Student: The target is a signal transduction histidine kinase dimerisation/phosphoacceptor domain-containing protein from unclassified Acidobacteriota, possibly just one domain of it.

Target: MLLKKKRDGKIEDKMCPEDSTLNEESHALTNEERLRALVEAYETKLSEIIDLVAHVRHEINNPLTGVIGQAQLLLREPLSEKARQRVETIEQLAGRIRDTVAQLRTVQRPQSYKASEDKKTETETPPRH

Starting minibinder: SEELRRRIREAAEFQPYAHEKIEGYLRRAARGEEGEELERLAEEVEWLLRQMIEMYEEILALL

The two are predicted to dock like this:
Amino acid sequence: MLLKKKRDGKIEDKMCPEDSTLNEESHALTNEERLRALVEAYETKLSEIIDLVAHVRHEINNPLTGVIGQAQLLLREPLSEKARQRVETIEQLAGRIRDTVAQLRTVQRPQSYKASEDKKTETETPPRH
Amino acid sequence: SEELRRRIREAAEFQPYAHEKIEGYLRRAARGEEGEELERLAEEVEWLLRQMIEMYEEILALL
């Protein structure tokens, strides 16, 4: 009587066909989560490259400033003609490296971060922000 | 991007060697030293500087 639910109803549930429906919904979320994870991995990798570039830039700028300064001071003193030409060449080339390395500053985080940081989130502006 | 990392590492490893040579030459020139050995060092320093320029320009081009 009150055992009519116990009559084996449990046995049919071991198939759980409804799980396939949940699995599809779970698969859809998994696909979206996979795409999001790929984007996050890409952005993490890009951030690592930006940080590495900044580190190299700092390591290079300090010695180059010293080299340029030493060369400039030497050029204010008596030097043989040959030494003067060498020191002038060193100053010029070091300055060019410094300028080239300074251009590495233009490596910045993707603009999409700024757009996604747009927390004003006027719900109607997702296409534009 | 793997190429970018390789070039950045190469430049970072090259820099301390080049810096030591450049400072070595400038210090000896400041003391008024002369001679064939110093001239060879000067030529090496100029070559190192040109290689560094090329390395950083290639890194820039990949960004």

Tutor: All structures and changes in binding here are predictions, not measurements.

Student: The binder's Leu60, on its second helix, rests against the target's Thr100, Gln103 and Leu104. Is Leu60Lys good or bad for binding?

Tutor: Good, by prediction, so it becomes the running best. Lysine still lies against Gln103 and Leu104 and adds a hydrogen bond to Gln103, probably suiting this partly polar patch. The binder's Glu57 also trades a salt bridge with target Arg96 for a hydrogen bond to Thr100.

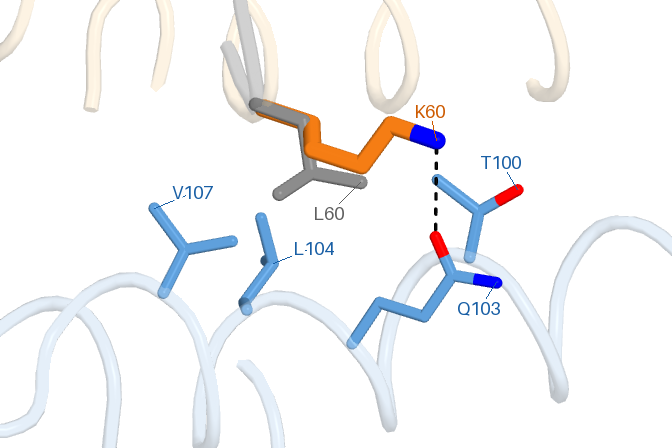
Leu60Lys beside target Thr100, Gln103 and Leu104, with the old side chain gray, the new one orange and target residues blue. In every panel, a dashed line is a polar contact in that particular model; the text follows the consensus of the predictions, so the two can differ.

Student: Leu49, midway along that helix, meets target Ile90, Leu93 and Ala94. Does the binder do better with Leu49Trp?

Tutor: No, it is predicted to do far worse, with no reliable placement on the target. The large indole ring probably cannot fit there.

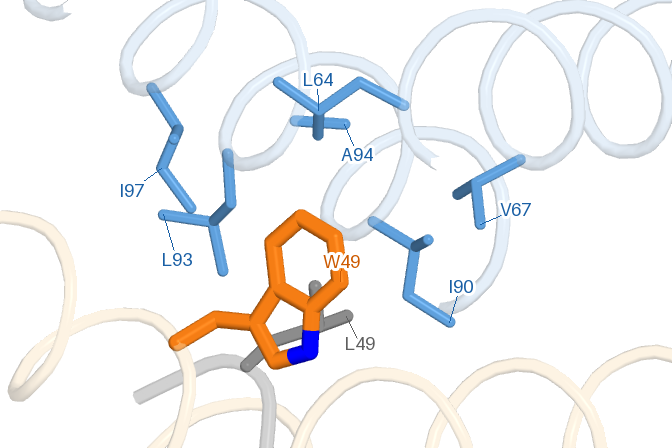
Leu49Trp with target Ile90, Leu93, Ala94 and Ile97.

Student: The binder's Tyr56 touches target Val56, Ile60, Ile97, Thr100 and Val101. Is complex formation favoured by Tyr56Leu?

Tutor: Favoured, in the model, and we carry it forward. Leucine keeps all those partners except Val56. This largely hydrophobic spot may prefer a compact side chain with no hydroxyl to bury.

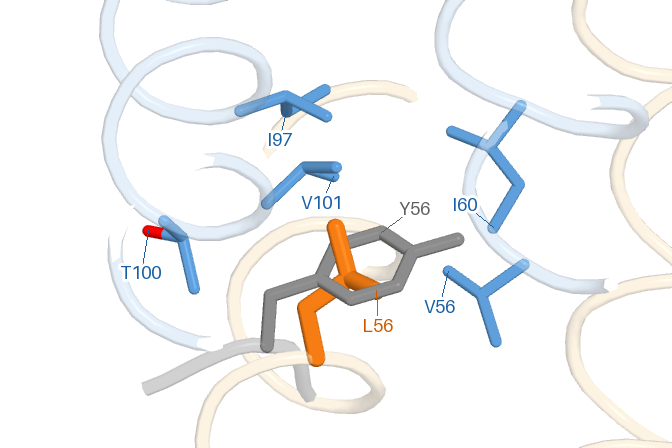
Tyr56Leu among target Val56, Ile60, Ile97, Thr100 and Val101.

Student: Glu23, on the binder's first helix, only grazes target Gln70. Is Glu23Met a favourable substitution?

Tutor: It is predicted to be neutral, so Glu23 stays. Methionine reaches target Val67 and Gln70, but this added contact seems to count for little.

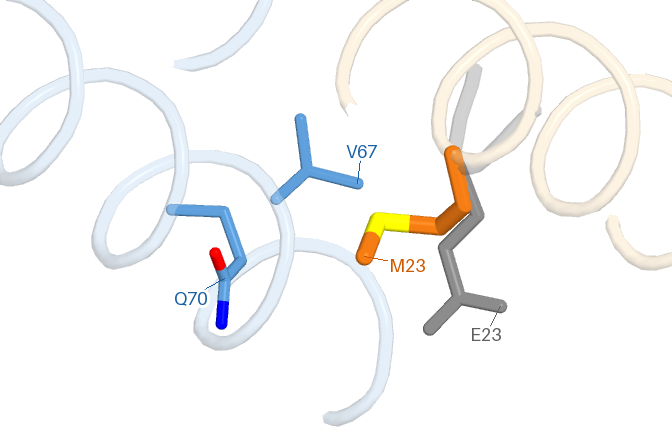
Glu23Met near target Val67 and Gln70.

Student: How does Glu23Ala, shortening that same side chain, rank against the running best?

Tutor: About level, as computed, and it is not kept. Alanine makes no lasting contact with the target. With glutamate, methionine and alanine faring alike, the position looks peripheral.

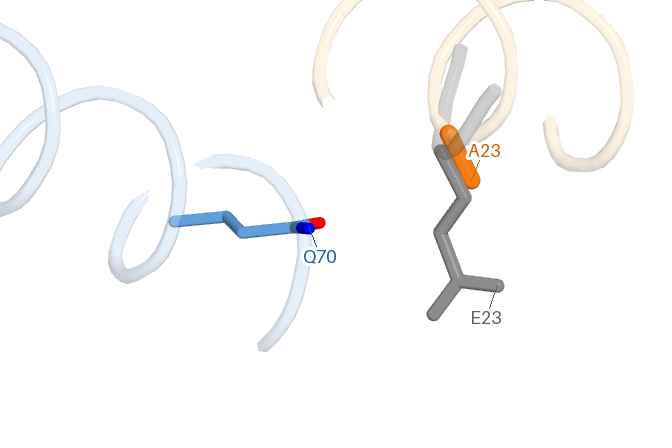
Glu23Ala near target Gln70.

Student: The binder's Leu26 sits against target Val87. Good or bad: Leu26Ala?

Tutor: Very bad, the prediction says, leaving no trustworthy bound arrangement. Leucine probably fills a hydrophobic space between the target's helices that a methyl group leaves empty.

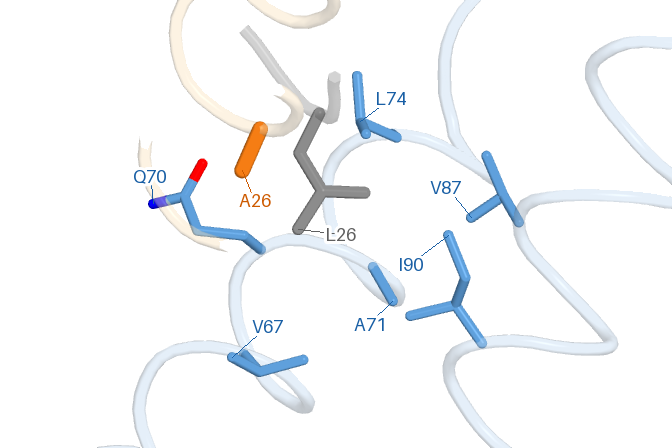
Leu26Ala with target Val67, Leu74, Val87 and Ile90.

Student: The binder's Lys60 hydrogen-bonds to target Gln103 and leans on Leu104. Is binding better with Lys60Phe?

Tutor: No, predicted binding is worse. The ring touches target Gln103, Leu104 and Val107, but the hydrogen bond goes, as does the one from binder Glu57 to target Thr100. Extra hydrophobic contact apparently cannot replace them.

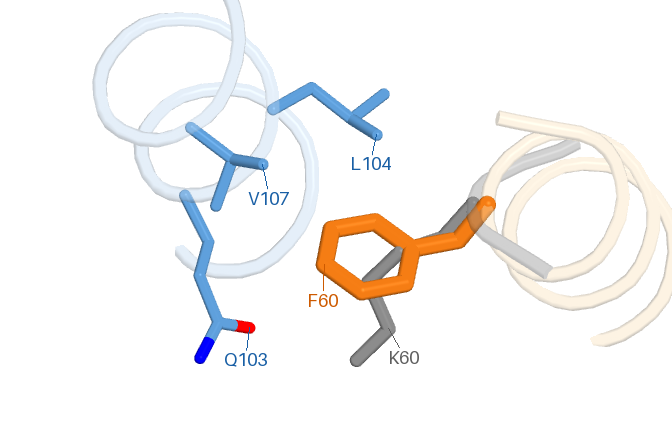
Lys60Phe beside target Gln103, Leu104 and Val107.

Student: Does Lys60Ser, putting a small polar residue there, favour or disfavour the complex?

Tutor: It disfavours the modelled complex, so Lys60 stays. Serine hardly reaches target Gln103 or Leu104, and both hydrogen bonds are again lost. The site seems to need length as well as a polar tip.

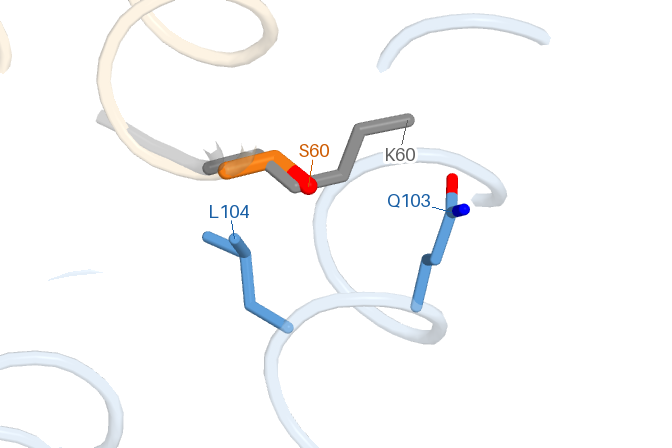
Lys60Ser beside target Gln103 and Leu104.

Student: The binder's Ile22 contacts target Val67, and its Met52 contacts Ile60 and Ile97. Would Ile22Met/Met52Phe be favourable?

Tutor: The pair is computed to be neutral and is left behind. Met22 adds target Ile90, while Phe52 keeps the same partners. Elsewhere some contacts form and others break. Both substitutions preserve hydrophobic character, which may explain the tolerance, though their separate effects are unknown.

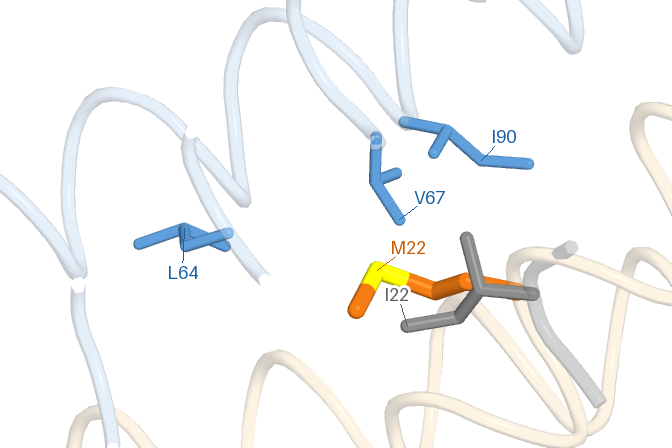
Ile22Met with target Leu64, Val67 and Ile90.

Student: The binder's Glu39 lies against target Lys82 and forms a salt bridge with Arg86. Where does Glu39Lys rank?

Tutor: Far below the running best in predicted binding. Lysine still touches Arg86, but the salt bridge is gone, along with those that binder Glu43 and Glu46 made to the same arginine. A positive charge facing this basic patch likely disrupts the whole network.

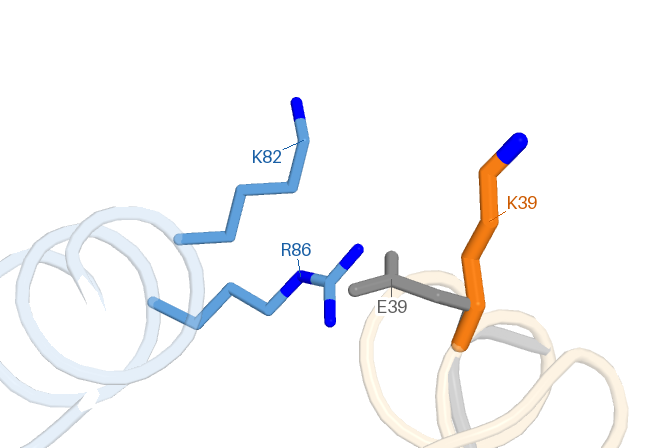
Glu39Lys facing target Lys82 and Arg86.

Student: Back at the binder's Leu26, against target Val87, is Leu26Met good or bad?

Tutor: Neither, by prediction, so leucine remains. Methionine contacts target Val67, Gln70, Ala71 and Ile90 instead. Set beside the alanine result, this suggests that hydrophobic bulk matters more than exact shape.

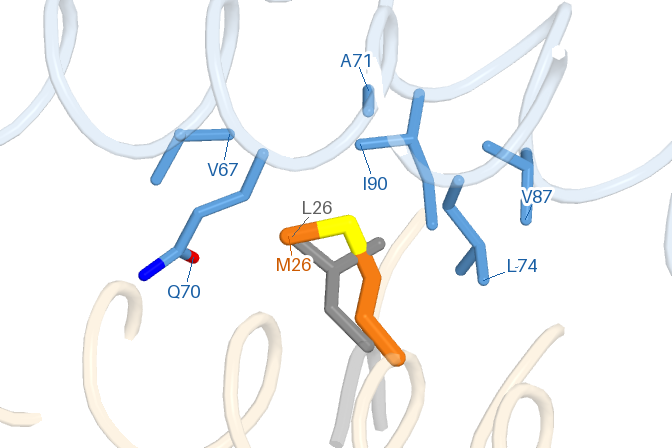
Leu26Met among target Val67, Gln70, Ala71, Val87 and Ile90.

Student: The binder's Ala29 just brushes Leu79 in a target loop. Does Ala29Ile bind better?

Tutor: No, it is expected to bind about the same, and we keep alanine. Isoleucine gains target Leu74 while binder Ala30 loses it, so one contact may simply replace another.

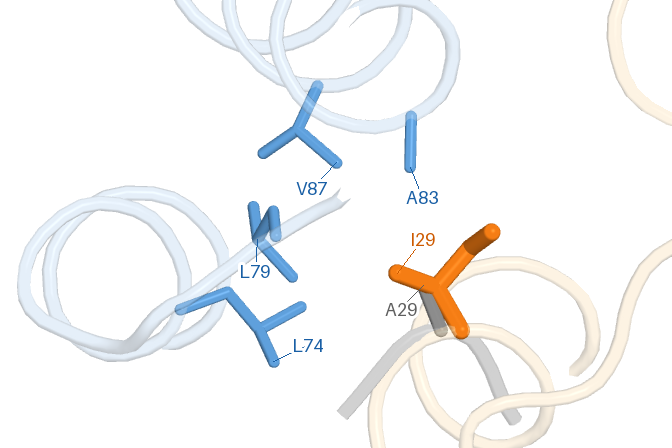
Ala29Ile near target Leu74 and Leu79.

Student: The binder's His19 touches target Pro63, and its Leu49 now touches Ile90, Leu93 and Ile97. Is the complex favoured by His19Phe/Leu49Ala?

Tutor: Favoured, according to the prediction, making this the running best. Phe19 spreads across target Ile60, Pro63, Leu64 and Val67, while Ala49 retains only Leu93. A nonpolar ring plausibly suits that hydrophobic stretch better than histidine, but this step alone cannot divide the credit.

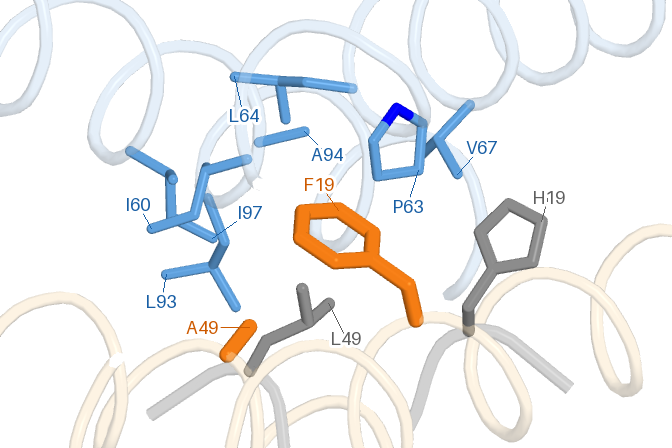
His19Phe/Leu49Ala with target Ile60, Pro63, Leu64, Val67 and Leu93.

Student: With the binder's Ala49 touching only target Leu93, is the reversal Ala49Leu favourable?

Tutor: It is neutral in the model, so Ala49 stays. Leucine regains target Ile90 and Ile97, while neighbouring binder residues lose some contacts. Since either residue serves at position 49, Phe19 probably supplied the previous gain.

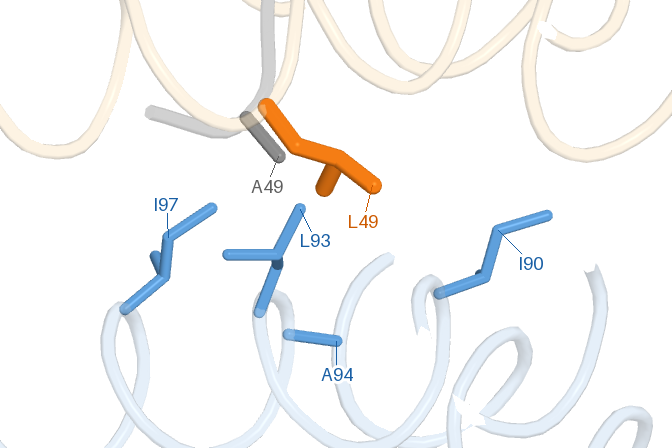
Ala49Leu with target Ile90, Leu93 and Ile97.

Student: The binder's Arg27 makes only glancing contact with target Gln70. How does Arg27Asp rank?

Tutor: Level with the running best, as predicted, and it is not adopted. Aspartate hydrogen-bonds to Gln70, but a bond at the rim may do little more than replace one to water.

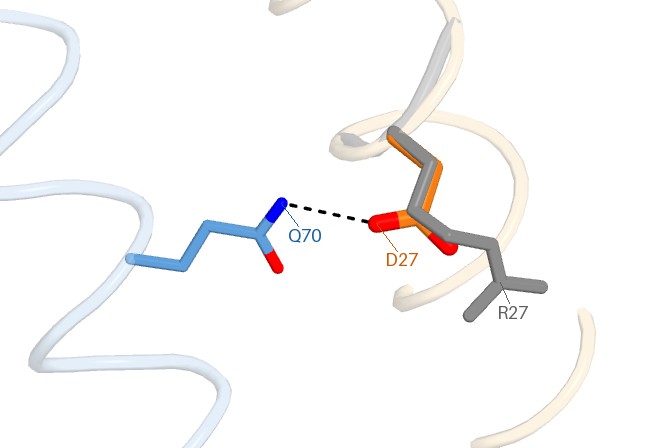
Arg27Asp near target Gln70, with the old binder laid onto the new pose.

Student: The binder's Ile22 rests on target Val67, and its Ala30 on Leu74. Is Ile22Ser/Ala30Phe good or bad?

Tutor: Very bad, computationally, with no dependable bound structure emerging. Serine may strip away needed hydrophobic contact, phenylalanine may crowd Leu74, or both. The pair cannot tell us which.

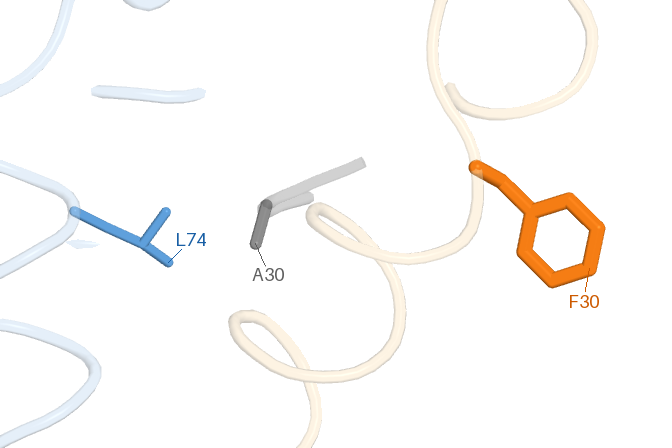
Ala30Phe near target Leu74, with the variant laid onto the earlier design's pose.

Student: Which design comes out best overall?

Tutor: The one carrying His19Phe/Leu49Ala/Tyr56Leu/Leu60Lys. It is predicted to bind far better than the start, and its modelled interface is confident.

Final design: SEELRRRIREAAEFQPYAFEKIEGYLRRAARGEEGEELERLAEEVEWLARQMIEMLEEIKALL

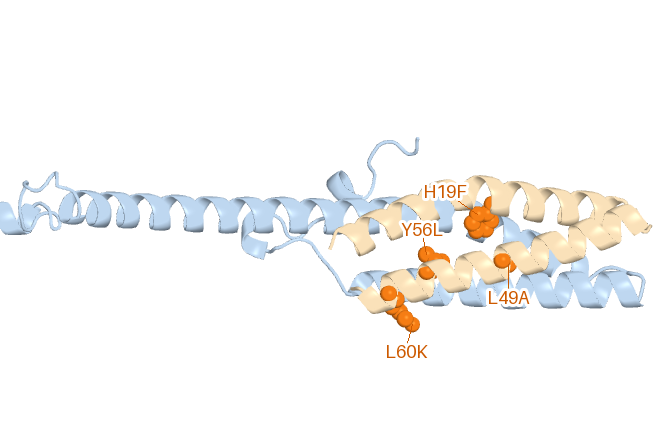
The whole final complex, with the target pale blue, the binder pale orange and side chains that differ from the start as orange spheres.

Student: What does this target want from a binder?

Tutor: The predictions favour a hydrophobic core with well-matched polar ends. On the binder's first helix, that means phenylalanine at 19, over target Ile60 to Val67, and leucine or methionine at 26. Position 22 probably should stay hydrophobic, though it was only changed in pairs.

On the second helix, they favour alanine or leucine at 49 and leucine over tyrosine at 56. Glu39, alongside Glu43 and Glu46, pairs with target Arg86, while the long, polar-tipped Lys60 reaches target Gln103. Added contacts at binder positions 23, 27 and 29 bring no clear predicted gain.

The substitutions to avoid are tryptophan at 49, alanine at 26, lysine at 39, phenylalanine or serine at 60, and serine at 22 combined with phenylalanine at 30.